Engineer: An arginine stands among the mostly small side chains of a strand surface on our target, a lipid/polyisoprenoid-binding YceI-like domain-containing protein from Aspergillus.

The target sequence is: MPTSYGTLQWVAPNRANAKFDIDGVDTTCAMTINGAVPNFGSSEATLNFQDTDQLSGTRSFDGHIGRGDFETDFDNAPKIQGDLSMPIDQYITVMGNAIWTRSF

The starting minibinder, 79 residues long, is: SREALNILKAQAQEFDREELRFLLEMIEEILEKGKEGAREEVEEIAKKYGFSPYVVELLMELDEEELEELERYVRRRMQ

Here is the predicted structure of the unmutated complex.
Amino acid sequence: MPTSYGTLQWVAPNRANAKFDIDGVDTTCAMTINGAVPNFGSSEATLNFQDTDQLSGTRSFDGHIGRGDFETDFDNAPKIQGDLSMPIDQYITVMGNAIWTRSF
Amino acid sequence: SREALNILKAQAQEFDREELRFLLEMIEEILEKGKEGAREEVEEIAKKYGFSPYVVELLMELDEEELEELERYVRRRMQ
């Protein structure tokens, strides 16, 4: 199962952005979360996936952010996870939709 | 940069009208005053409306053509 390393970045209370470089292709995931999350800054993230066709279009996800880590599982199997560089005081169950974009 | 533009457009695709409005305000400030002249005001706008400083940095990575493209995109979304 391929693994990529990148970042998860807080954008706004209900929005985050993940960014990965996969074989030289910038791959981003614009996440809309169904609730508010405290500012967790920028954290190193690991992406697990089966093939890059999964990293396209609009996908739903669920998982958690906090207290010290995060994990989001996408409906077509990819997973983003890691440790929060700025831990938050809450364990927040999250779900929502995300837009994957790959730029050459 | 094209990458910053793509991130901002993907995020803005799901923005509500209020979010689109203050994103547009930041873009217009940069186009009017340039990046150096607009930075303090753009940072203040982002803080007031709850955007991460990351959004400001993405905007500052856009050249003039990219800013104008984003402005058009946001305006279409607001119609």

How do they meet?

Analyst: Every structure and outcome here is computed, and none has been confirmed by experiment. That arginine, the target's Arg15, forms a salt bridge with binder Glu19 and lies against binder Phe15. The binder's first helix runs across the strands, while its Ser52 and Tyr54 meet the target around Val11.

Engineer: What does Q11F do in the first helix?

Analyst: It gives a large predicted gain and becomes the incumbent, the design to beat. Binder Gln11 touches target Val11 and Ala30 and hydrogen-bonds to the Ala16 backbone. Phenylalanine gives up that bond but covers Val11, Arg15, Ala16, Asn17 and Ala30. Burying this patch under a broad ring probably outweighs the lost bond.

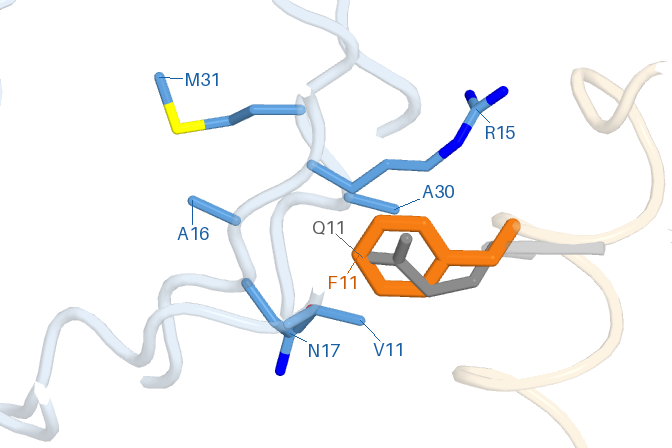
Q11F is shown with the old side chain gray, the new one orange, and target residues including Val11, Arg15 and Ala30 blue. Dashes in these pictures mark polar contacts in a single prediction; the discussion ignores those that don't recur across predictions.

Engineer: And E19Q, in the second helix?

Analyst: That is expected to hurt badly, so Glu19 stays. Glutamine has a similar shape but no charge to pair with target Arg15, and the binder no longer has a reliable predicted placement. This suggests the salt bridge anchors it.

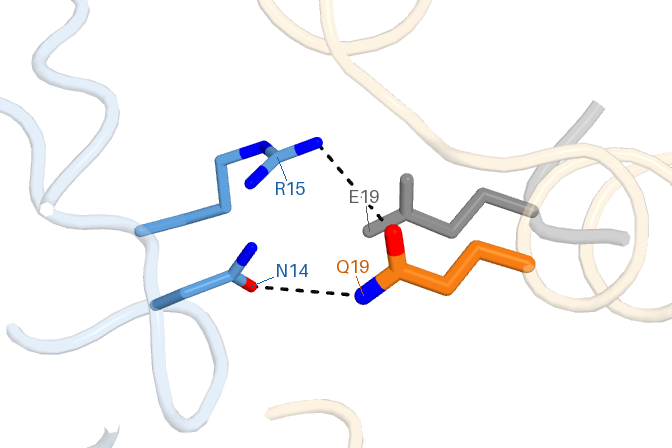
E19Q is shown beside target Asn14 and Arg15.

Engineer: What about E19R?

Analyst: A large predicted loss, leaving the incumbent in place. The modelled arrangement is too uncertain for reading contacts, but a positive side chain would plausibly repel target Arg15, which glutamate attracts.

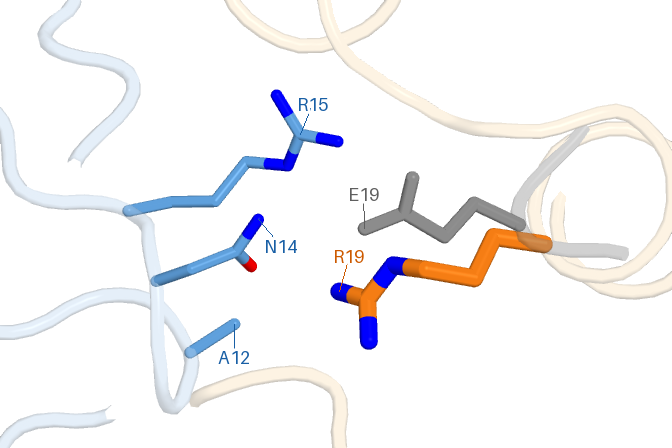
E19R is laid onto the earlier design's pose, near target Ala12, Asn14 and Arg15.

Engineer: How does E14M fare, in the first helix?

Analyst: It is expected to help, and it carries forward. Binder Glu14 touches target Ile99 and makes a backbone hydrogen bond to Arg15. Methionine loses that bond, keeps Ile99 and adds Ala30 and Thr32. A flexible nonpolar chain seems better suited to their methyl groups than an acid is.

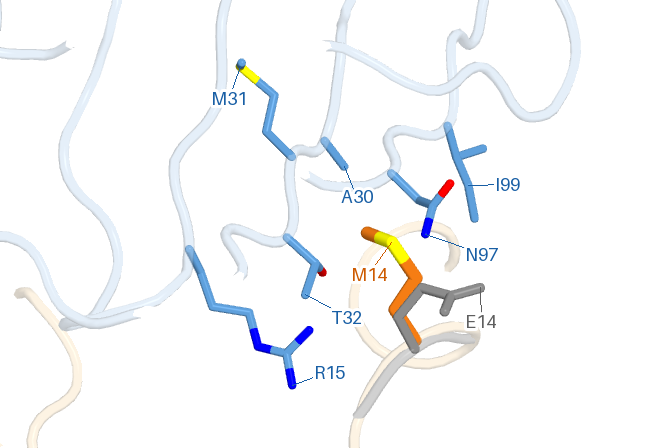
E14M is shown with target Arg15, Ala30, Thr32 and Ile99.

Engineer: With Met14 present, what does F11Q do?

Analyst: The predicted loss is large, so Phe11 remains. Glutamine recovers its bond to the target's Ala16 backbone, but its packing shrinks to Val11 and Ala30. Although binder Met14 gains a backbone bond to Arg15, binder Asn6, Ala10 and Tyr54 lose their respective contacts with target Thr101, Ile99 and Asn17. The ring may help seat the wider interface.

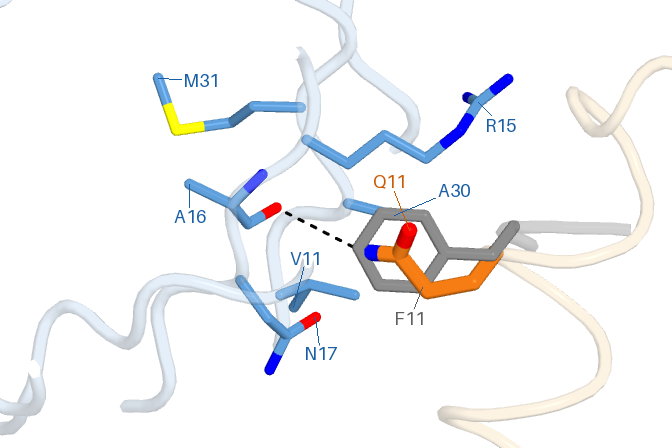
F11Q is shown among target Val11, Ala16, Asn17 and Ala30.

Engineer: What about E3Y, near the start of that helix?

Analyst: It is expected to hurt greatly and is dropped. Binder Glu3 lies against target Asp26, an apparently awkward pairing of like charges. Tyrosine removes that pairing and touches Lys19, Asp26 and Thr28, so broader contact alone is not enough. Perhaps the acid is useful with Lys19 nearby.

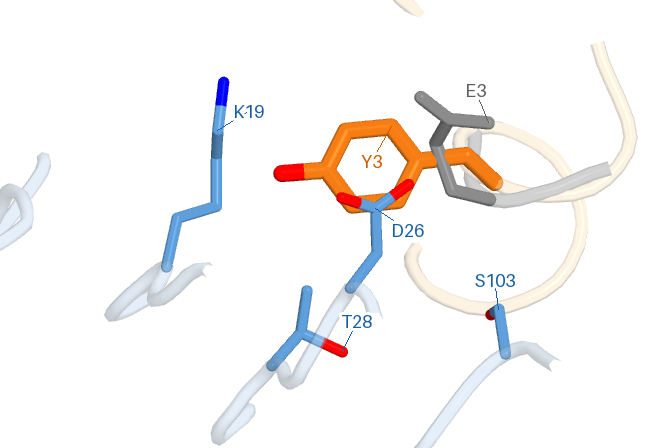
E3Y is shown near target Lys19, Asp26 and Thr28.

Engineer: And E3R at the same position?

Analyst: Another large predicted loss, and Glu3 stays. Arginine still touches target Asp26 but brings a positive charge close to Lys19. Both replacements fit the idea that this spot prefers an acid despite the neighboring aspartate.

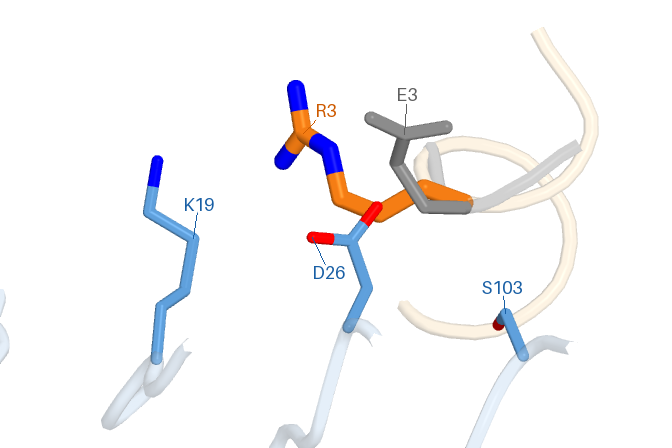
E3R is shown near target Lys19, Asp26 and Ser103.

Engineer: What does F15W do, in the loop after the first helix?

Analyst: It is expected to hurt severely, so the incumbent stands. Binder Phe15 rests against target Arg15, whereas the tryptophan variant cannot be placed with confidence. The bigger ring may not fit there.

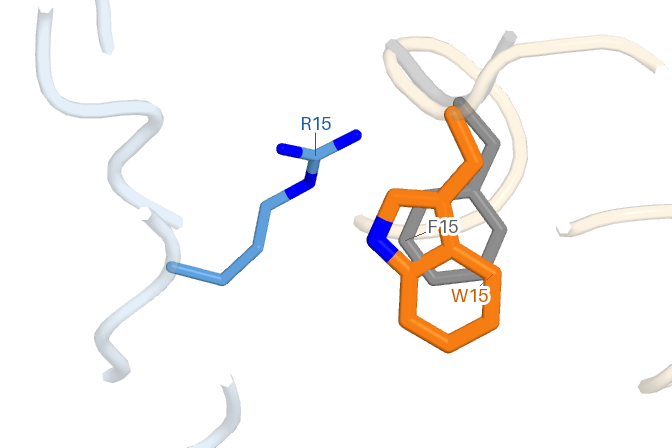
F15W is shown beside target Arg15.

Engineer: How about F51W/L62M, both in binder loops?

Analyst: Together they bring a predicted gain, and both enter the incumbent. Binder residue 51 only grazes target Val11 and Ala12 with either ring, and residue 62 has no consistent target contact before or after. The contacts don't explain the gain, and neither replacement can take the credit alone.

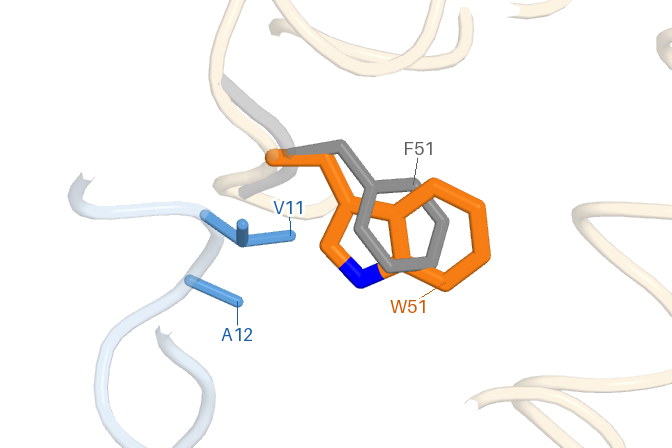
F51W is shown near target Val11 and Ala12.

Engineer: What comes of I7L/W51F, pairing a first-helix replacement with a loop reversal?

Analyst: A large predicted loss, and neither is kept. Binder Ile7 touches target Thr28, while leucine meets Asn17 instead. Binder Glu3 also loses the Lys19 salt bridge and Thr28 contact that it has in the incumbent. Residue 51 remains at the fringe. Altered branching might shift the helix, but this step doesn't separate the two replacements.

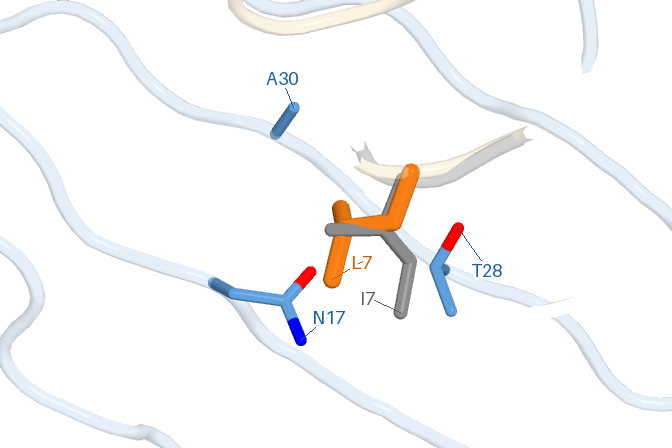
I7L is shown with target Asn17, Thr28 and Ala30.

Engineer: What happens with F11M?

Analyst: It is expected to hurt a great deal, so Phe11 stays. Of the target patch under the ring, methionine retains only Val11. Binder Met14 gains contacts with target Arg15 and Asn97, but binder Glu3, Asn6 and Ala10 lose Thr28, Thr101 and Ile99, respectively. Being nonpolar is apparently insufficient without the ring's flat face.

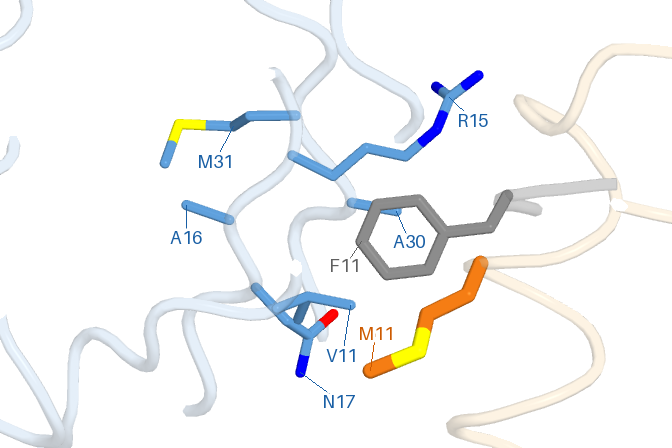
F11M is shown among target Val11, Arg15, Asn17 and Ala30.

Engineer: How does E19R fare on the present incumbent?

Analyst: The predicted loss is again large, and it is set aside. Where Glu19 bridges to target Arg15, arginine finds no lasting contact with the target. That again points to a need for negative charge.

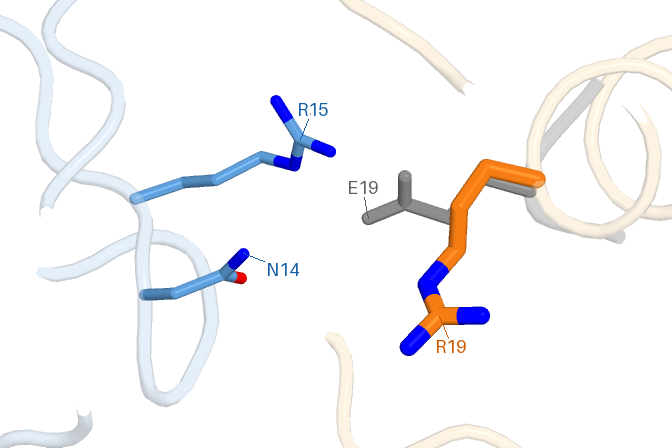
E19R is shown beside target Asn14 and Arg15.

Engineer: And A10L, in the middle of the first helix?

Analyst: That is expected to hurt substantially, so Ala10 remains. Alanine touches target Ile99, and leucine also reaches Thr28, Ala30 and Thr101. Binder Met14 gains a backbone bond to Arg15, but binder Glu3 loses its packing against Asp26 and Thr28, and binder Asn6 leaves Thr101. The added bulk may lever the start of the helix away.

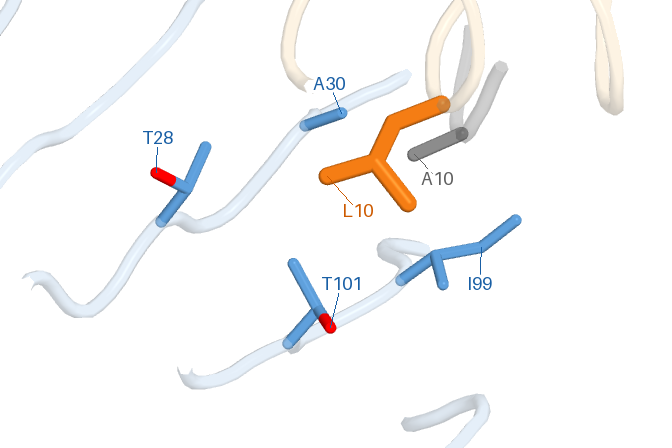
A10L is shown with target Thr28, Ala30, Ile99 and Thr101.

Engineer: What about Q13E, a turn further along?

Analyst: The prediction is essentially unchanged, and the incumbent keeps Gln13. Both side chains lie against target Ile99, suggesting that their shared shape matters more here than their charge.

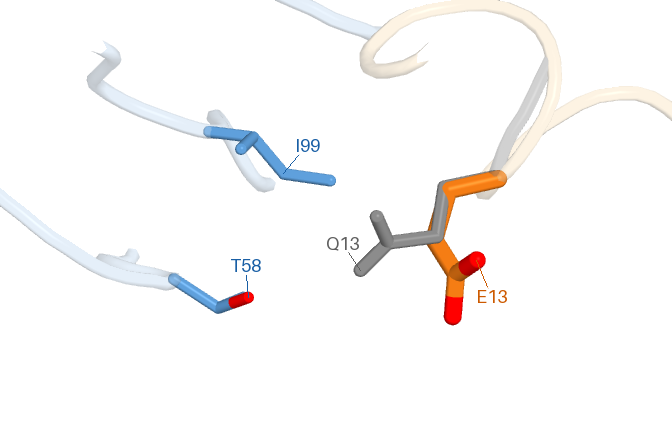
Q13E is shown with target Thr58 and Ile99.

Engineer: What does E19Y/S52I do, in the second helix and a loop?

Analyst: It brings a large predicted loss, and both are discarded. In the incumbent, Glu19 pairs with target Arg15, while Ser52 nestles against target Trp10 and Val11 and forms a backbone-to-backbone hydrogen bond with Val11. The variant has no trustworthy placement. Losing the acid could be enough, given the other replacements at 19, so the effect of S52I alone is unknown.

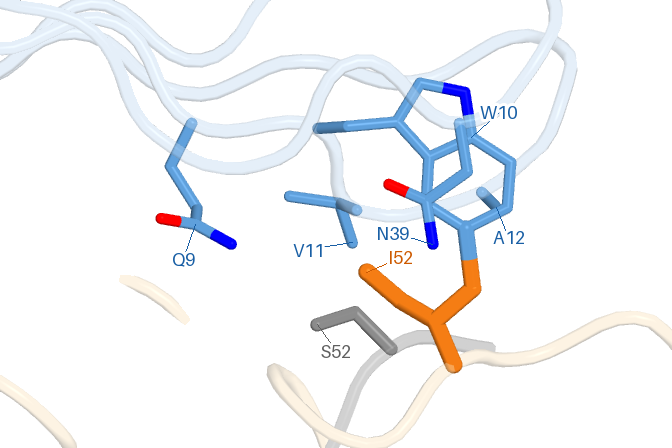
S52I is shown near target Gln9, Trp10, Val11 and Ala12.

Engineer: And F11V?

Analyst: It is expected to hurt heavily, and Phe11 is retained. The ring's spread from target Val11 to Ala30 gives way to a complex too uncertain to interpret. Short, branched valine probably cannot span that patch, consistent with the narrower coverage of glutamine and methionine.

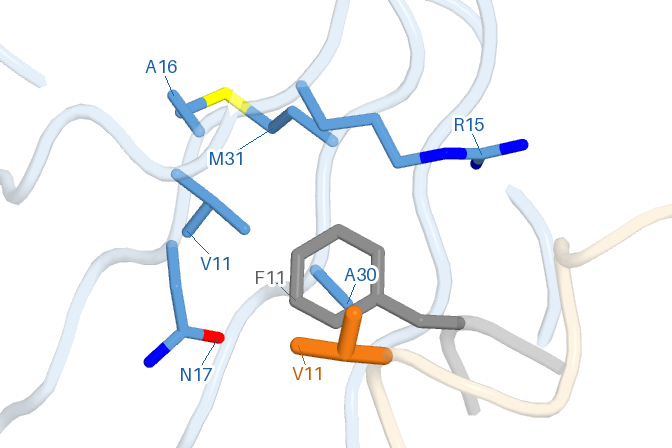
F11V is shown among target Val11, Arg15, Ala16 and Ala30.

Engineer: Which design comes out best overall?

Analyst: The one carrying Q11F/E14M/F51W/L62M, a large predicted gain over the start, with a confidently modelled interface.

Its sequence is: SREALNILKAFAQMFDREELRFLLEMIEEILEKGKEGAREEVEEIAKKYGWSPYVVELLMEMDEEELEELERYVRRRMQ

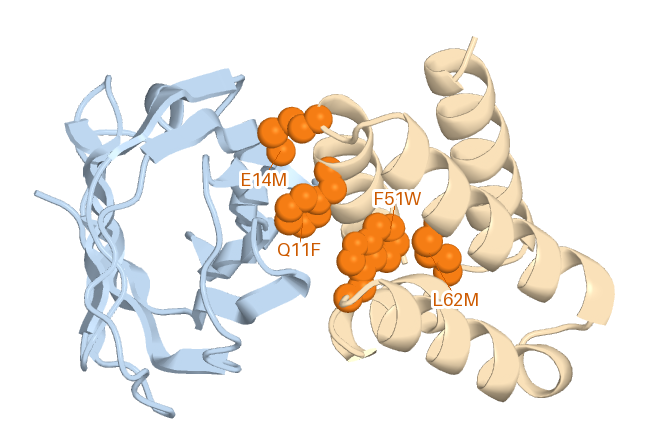
The whole final complex is shown with the target pale blue, the binder pale orange, and side chains that differ from the start as orange spheres.

Engineer: So what does this target want from a binder?

Analyst: The predictions favor an acid at binder position 19 to pair with target Arg15, with phenylalanine at 15 alongside. They favor phenylalanine at 11 over the target's Val11 and Ala30 patch, and methionine at 14 against Ala30, Thr32 and Ile99.

Around that core, they favor a small alanine at binder position 10 and glutamate at 3 near target Lys19, while position 13 accepts glutamine or glutamate. Binder Ile7 and Ser52 make contacts that seem worth preserving, though neither is changed alone, and Trp51 and Met62 are supported only as a pair.

They disfavor removing the acids at 3 or 19, giving up the ring at 11, and adding bulk at 10 or 15, even when a larger side chain touches more of the target.